Designing a minibinder against a Rhodococcus DUF6508 protein

The target is a DUF6508 domain-containing protein from Rhodococcus.

Target sequence: MIGASSDDPFLSLDPSPREVLDTLAVEDWAVLESLVARIREHQGSFGEWVPPRRIDDKRMTMGYCVMGELVDEAYKFLYAHGLVLTGFDWAHWGHGRTLLSGENTSAISDLTAEETLGLITMIVRSDRFSEGALLRAFDSGTMPRLLAHLLDFADIAKNP

Starting binder: REFEIEFDDNFLKLIESLFKMSLEELYDLYKKFDKKLDDDDDDDDDDDDRYLRSIIYERIFFNN

Co-folded model of the target and the binder:
């Protein structure tokens, strides 16, 4: 039985996603709110794709992304506050893959805090395996909506 | 940033071996790369490793 556990993939995490969110101070949430607002106002792509090219019969370059400033700010914020979940086995999280493969981005507003941080983690970590995953998530609107949905949990953290 | 890949005989054999791996073996390899990237000081991400990681991702994500 390979990766077939039906256990909640967030139960073993330390800190838990809820504990991570509880560490954010009022000023941290204000930084995130400002970042989300600037992301929403942004026009066009959040970066540039540089395509692969052939050098000769046996050599080529790989394609890569040049990330814009807002992507860089989001990336740094996420890591600075533990919002990229440590120890999360994102590759075995089948529900997360199903959520990301769907065309229904309105479902993001229904996600739990755990699912929201799980998807953010999945996108950020998978970028190191699939070049452009992070830029595509920003350009598609998925990452902006996930970041905006994080703000919904600020009130829950204050009023448990 | 810009990575070069040479498809010499040794690298082609390595790629071929990846396509023969079971999903369990691929998950183990993904964990090794994921840990290496966390431990890396950012200056030595191997061009070959980056290409191999994309194959691993495609196999795991699409169950191939």
């Amino acid at each position: 039985m390979i990766g077939a556990s039906s256990d909640d993939p967030f139960l073993s995490l330390d800190p838990s996603p809820r504990e991570v969110l509880d560490t954010l101070a009022v000023e941290d949430w204000a930084v995130l709110e400002s970042l989300v607002a600037r992301i929403r106002e942004h026009q066009g792509s959040f970066g540039e794709w540089v395509p692969p090219r052939r050098i000769d019969d046996k050599r080529m370059t790989m394609g890569y992304c040049v990330m814009g400033e807002l992507v860089d700010e989001a990336y740094k914020f996420l890591y600075a506050h533990g919002l990229v979940l440590t120890g999360f086995d994102w590759a075995h999280w089948g529900h997360g893959r199903t959520l990301l493969s769907g065309e229904n981005t309105s479902a993001i507003s229904d996600l739990t805090a755990e699912e929201t941080l799980g998807l953010i983690t999945m996108i950020v970590r998978s970028d190191r395996f699939s070049e452009g995953a992070l830029l595509r998530a920003f350009d598609s609107g998925t990452m902006p909506r996930l970041l905006a949905h994080l703000l919904d949990f600020a009130d829950i953290a204050k009023n448990p | 940033r810009e990575f070069e890949i040479e498809f010499d005989d040794n690298f082609l054999k390595l790629i071929e071996s990846l396509f023969k791996m079971s999903l369990e073996e691929l998950y183990d390899l993904y964990k090794k790369f994921d840990k290496k990237l966390d431990d890396d000081d950012d200056d030595d991400d191997d061009d070959d490793d980056r290409y191999l990681r994309s194959i691993i991702y495609e196999r795991i994500f699409f169950n191939n």

All structures and binding effects here are computer predictions, not laboratory measurements.

Problem: Binder D47 grazes target M62, while binder R50 rests on it and salt-bridges target E131. Are D47->G and R50->Q likely to make the binder stickier?

Solution: Yes, likely stickier, and this becomes the current lead. Q50 trades the salt bridge for a hydrogen bond to target G63's backbone, and binder I5 gains contact with target M60. A snugger fit may explain the gain, though neither mutation can be credited alone.

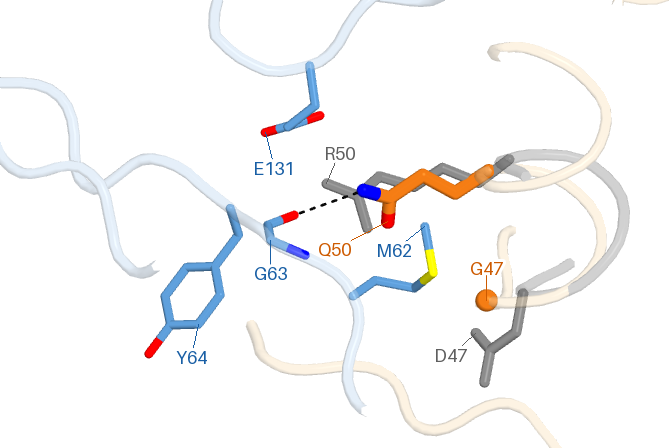
R50->Q and D47->G (old side chains gray, new orange) near target M62, G63 and E131 (blue). Here and below, any dashes link polar atoms that lie close in one sampled model; the description keeps to bonds found in a majority of the models.

Problem: Binder F7 touches target M60 and hydrogen-bonds to K58's backbone; binder F33 meets target F129. Do F7->Y and F33->L damage the interface?

Solution: Yes, binding likely suffers. Those contacts survive, and binder K31 gains a salt bridge to target D89, so the contacts leave the decline unexplained.

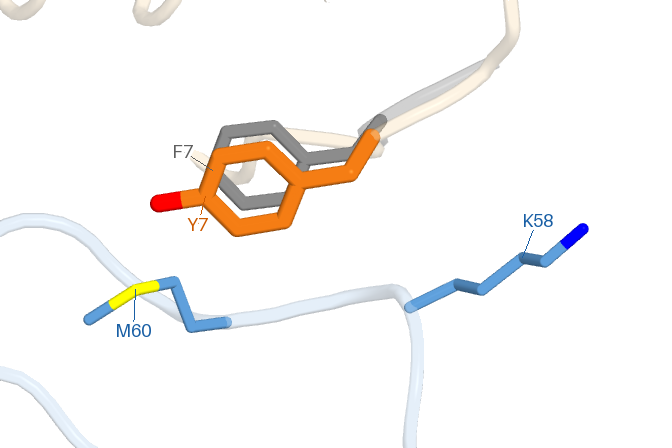
F7->Y beside target K58 and M60.

Problem: Binder F7 lies against target M60, and binder I60 brushes target A91. Tighter or looser binding after F7->Y with I60->Y?

Solution: Looser, the model predicts, although Y60 settles against target A91 and hydrogen-bonds to H92. Both trials with Y7 lose ground, hinting that its hydroxyl is unwelcome, but neither isolates it.

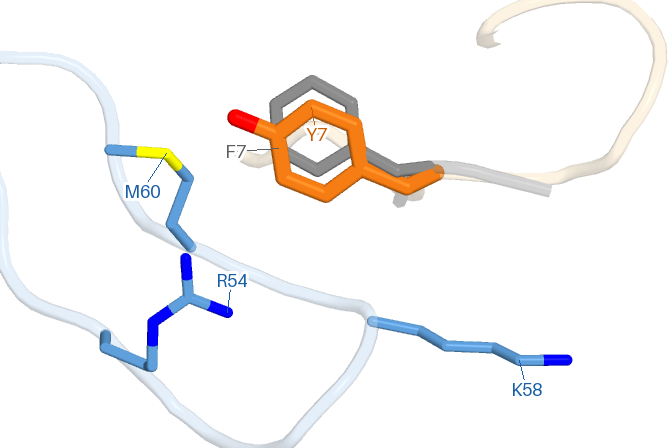
F7->Y near target R54, K58 and M60.

Problem: Binder F3 and I5 pair with the backbone of target M62 and M60, respectively, and touch these methionines. Should F3->K and I5->V make the binder stickier?

Solution: No, binding is likely unchanged, so the current lead stays. The contacts persist, plausibly because backbone hydrogen bonds need no particular side chain and lysine's long stem can lie against methionine.

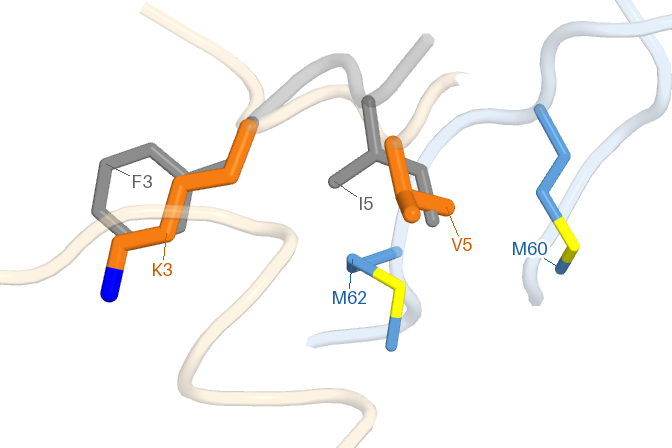
F3->K and I5->V beside target M60 and M62.

Problem: Binder E2 salt-bridges target R53 and touches target T61 and Y64. Does E2->A harm the interface?

Solution: No, binding likely holds. Alanine keeps only the Y64 contact, suggesting the salt bridge contributes little.

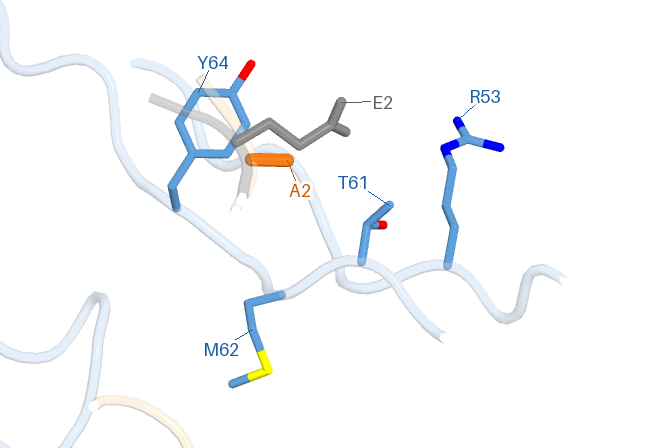
E2->A near target R53, T61 and Y64.

Problem: Binder Q50 contacts target M62 and G63; binder Y57 covers target S126, F129 and S130. Tighter or looser after Q50->R and Y57->W?

Solution: Neither, by prediction. The larger W57 also reaches target W90, while R50 swaps glutamine's contacts for the salt bridge to target E131. Gains and losses may cancel.

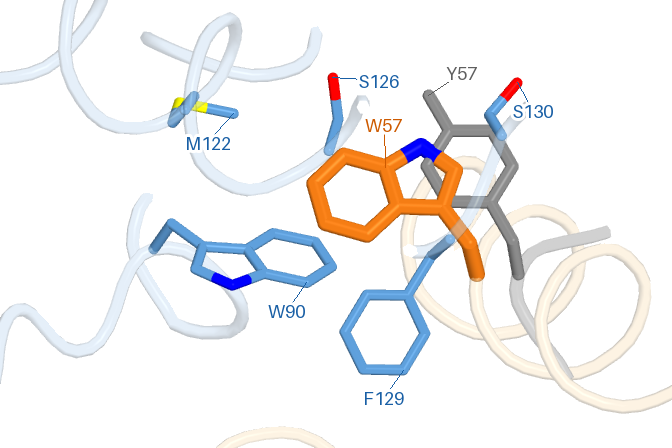
Y57->W among target W90, S126, F129 and S130.

Problem: Binder E2 pairs with target R53. The binder's own R53 touches target F129 and hydrogen-bonds to R128's backbone. Are E2->R and R53->W likely to improve the grip?

Solution: No, it is likely far weaker. The model cannot place the binder reliably, so new contacts are unknown. Losing the hydrogen bond to target R128 is one possible cause.

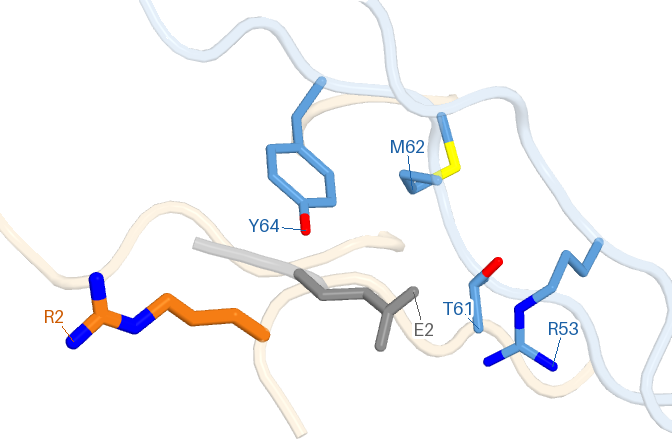
E2->R, overlaid on the earlier design's pose, near target R53, T61 and Y64.

Problem: E4, on the binder's strand, leans on target I55. Does E4->M damage the interface?

Solution: No, binding likely holds. Methionine keeps that contact, and its greater hydrophobicity apparently adds little.

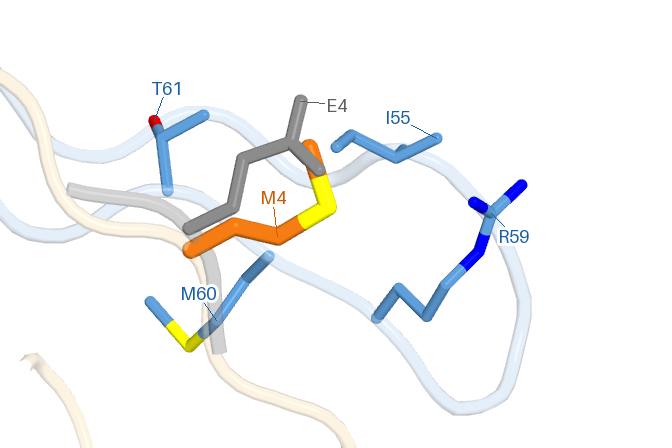
E4->M beside target I55 and R59.

Problem: Binder E4 touches target I55, and binder Y51 touches target M62. Tighter or looser after E4->F and Y51->W?

Solution: Much looser, according to the model. Both contacts remain and F4 reaches target R59, but binder I5 loses its packing against target M60. The added bulk may disturb the strand's seating.

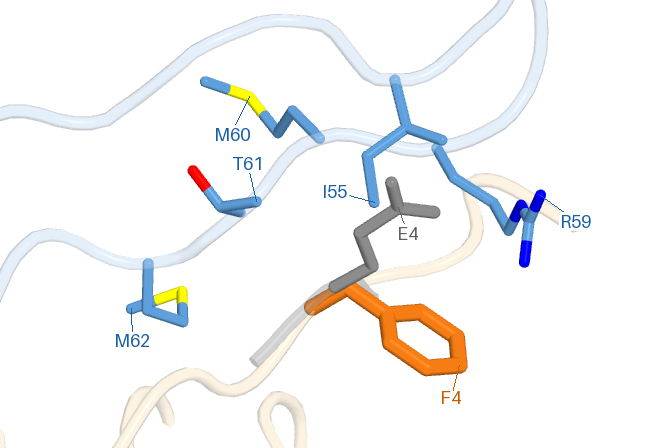
E4->F near target I55, R59 and M60.

Problem: Binder E2 salt-bridges target R53, and binder I5 nestles against target M60 and M62. Should E2->R and I5->V make the binder stickier?

Solution: No, binding is likely unchanged. R2 hydrogen-bonds to target T61 and the backbone of P51 and M62, perhaps offsetting repulsion from target R53. This tolerance points toward R53->W as the trouble in the earlier pairing.

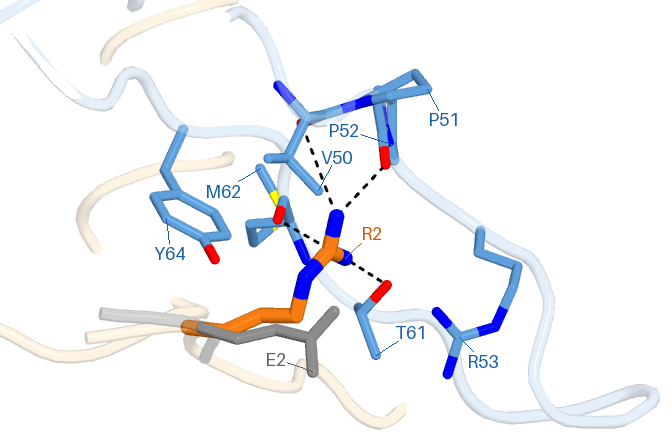
E2->R among target P51, R53, T61 and M62.

Problem: Binder D38 salt-bridges target R125 and R128; binder Y57 sits against target S126, F129 and S130. Do D38->L and Y57->F hurt the interface?

Solution: No, binding likely holds. L38 touches target T86 and R125, F57 adds target W90, and binder D45 pairs with target R128, possibly compensating for the lost bridges.

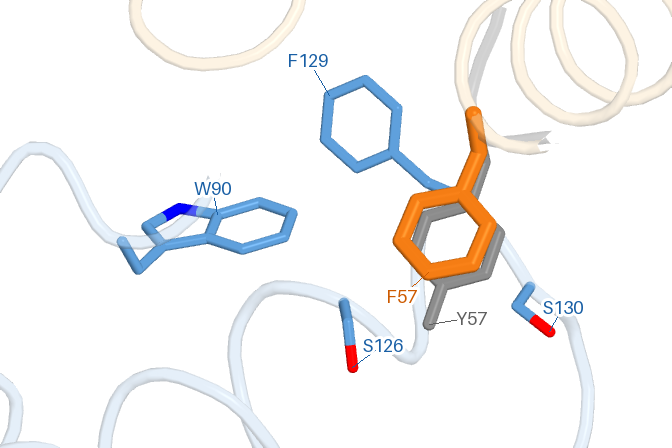
Y57->F among target W90, S126, F129 and S130.

Problem: Binder I5 touches target M60 and M62, while binder D28 has no lasting target contact. Tighter or looser after I5->V and D28->S?

Solution: Likely neither. S28 stays uninvolved. The shorter V5 loses packing against M60 but keeps the backbone hydrogen bond, which may matter more.

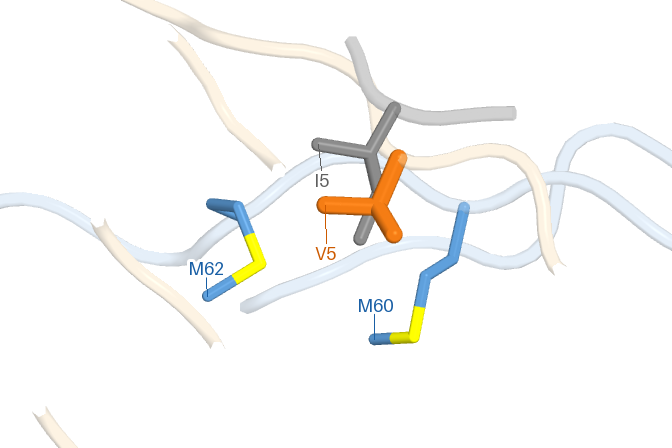
I5->V beside target M60 and M62.

Problem: Y30, on the binder's second helix, sits against target W90, A91 and F129 and hydrogen-bonds to W90. Is Y30->L likely to make the binder stickier?

Solution: Yes, likely much stickier, and this becomes the current lead. Leucine keeps the packing, and binder D34 takes over hydrogen bonding to W90, though binder S54 loses its backbone bond to F129. A compact, nonpolar side chain probably fits this hydrophobic patch better, leaving room for D34.

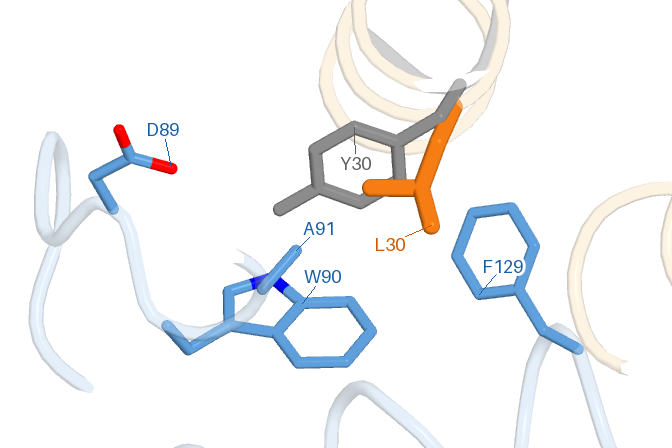
Y30->L among target W90, A91 and F129.

Problem: In the current lead, I5 still touches target M60 and M62. Does I5->V alone damage the interface?

Solution: No, binding likely holds. Valine again gives up packing against M60 while keeping the backbone bond, so isoleucine's extra carbon seems dispensable.

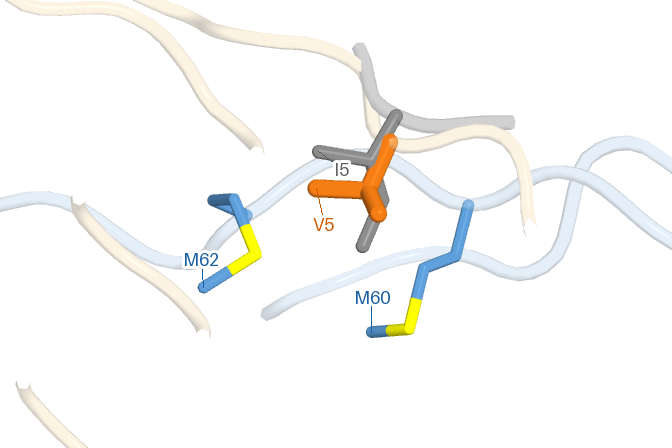
I5->V next to target M60 and M62.

Problem: L14, on the binder's first helix, makes no persistent target contact. Tighter or looser after L14->A?

Solution: Neither is expected. Alanine also stays clear of the target, which probably explains why.

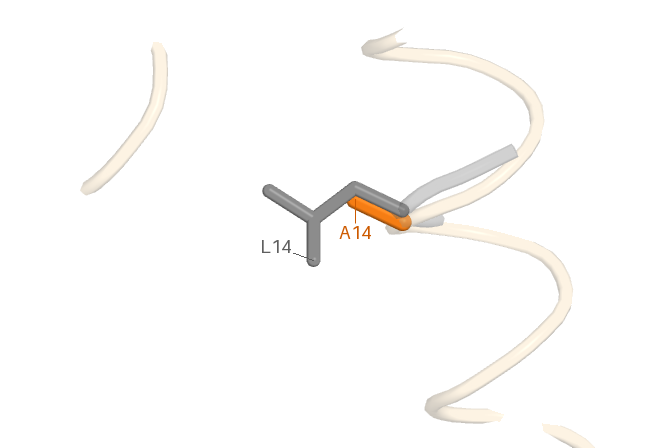
L14->A, with no target residue close enough to show.

Problem: Binder I5 holds target M60 and M62, and binder G47 skims M62. Should I5->T and G47->I strengthen the grip?

Solution: No, it is likely far weaker. I47 rests on M62, but T5 hardly reaches the target, and binder E6 and F7 lose their hold on target K58, R59 and M60. Polar threonine may suit the methionines poorly, or isoleucine's bulk may displace the strand.

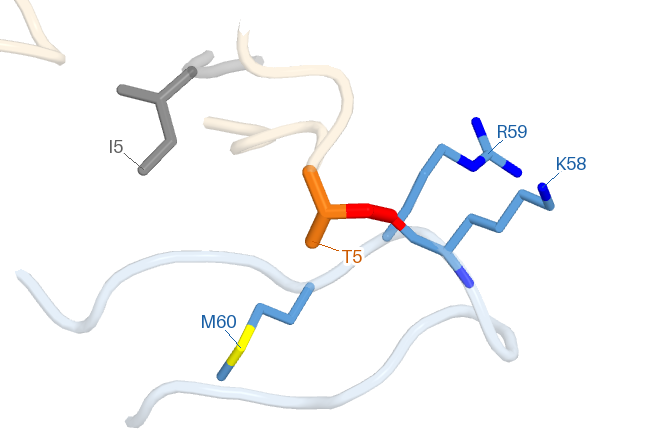
I5->T near target K58, R59 and M60, with the old binder overlaid on the new pose.

Problem: Binder L37 leans on target R128, and binder S54 grazes target F129. Do L37->V and S54->M damage the interface?

Solution: Yes, binding likely suffers. Both positions keep similar contacts, but binder D34 and D38 lose their salt bridges to R128. Leucine's longer reach may help position that arginine.

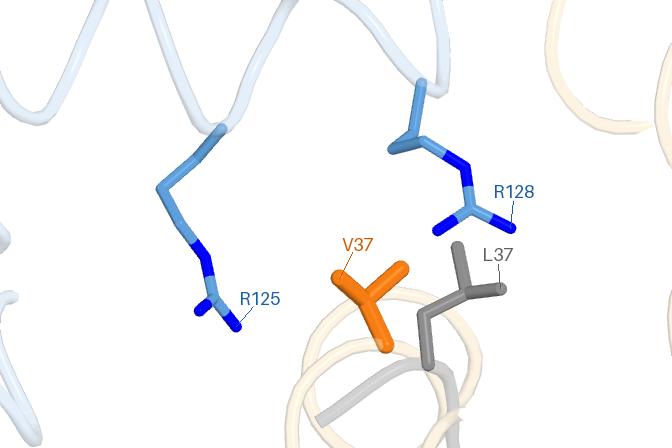
L37->V beside target R125 and R128.

Problem: Binder E2 contacts target R53, T61 and Y64, while binder L37 touches target R128. Tighter or looser after E2->D and L37->V?

Solution: Far looser, the model predicts. D2 only brushes Y64, V37 leaves R128, and binder D34 loses its bonds to R128. Since alanine is tolerated at position 2, suspicion falls on L37->V, though it is never tried alone.

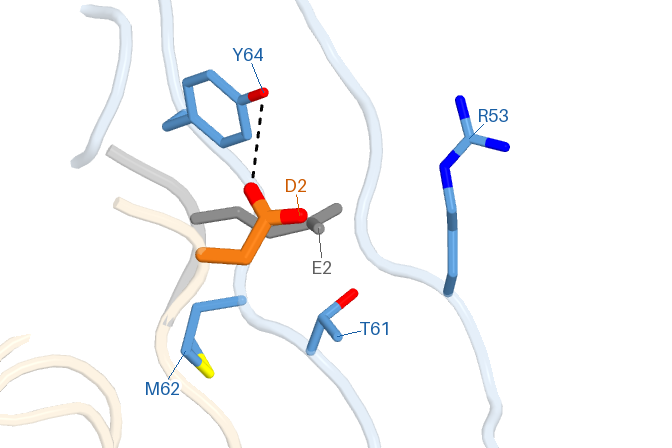
E2->D near target R53, T61 and Y64.

The best design carries Y30->L, D47->G and R50->Q, and is predicted to bind far better than the start.

Final sequence: REFEIEFDDNFLKLIESLFKMSLEELYDLLKKFDKKLDDDDDDDDDGDDQYLRSIIYERIFFNN

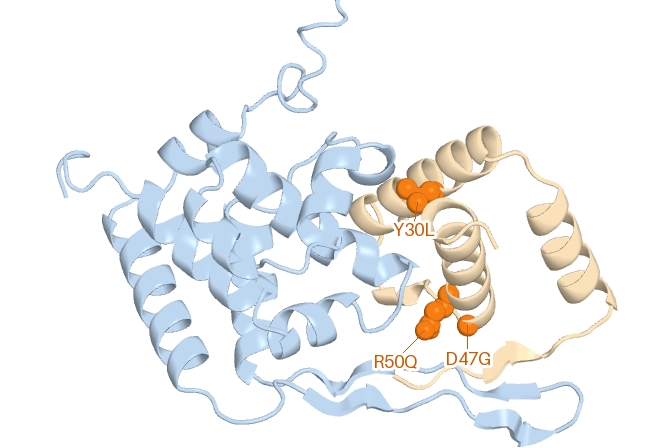
The final complex, with the target pale blue, the binder pale orange and the mutated side chains as orange spheres.

The predictions favor a binder that holds two regions. At the first, binder F3, I5 and F7 pair with the backbone of target M62, M60 and K58, supported by binder Q50 and Y51. Position 5 does well with nonpolar isoleucine or valine, while positions 2 to 4 accept some variety.

At the second, they favor compact, hydrophobic leucine at binder position 30, against target W90, A91 and F129, with aromatic rings nearby at binder positions 33 and 57. Target R125 and R128 are met by the binder's acidic D34 and D38, alongside L37, though D38 appears replaceable.

They discourage shortening binder L37, tyrosine at 7, tryptophan at 53, and the strand-loosening combinations E4->F with Y51->W and I5->T with G47->I. All these warnings come from paired mutations, so individual blame remains an inference.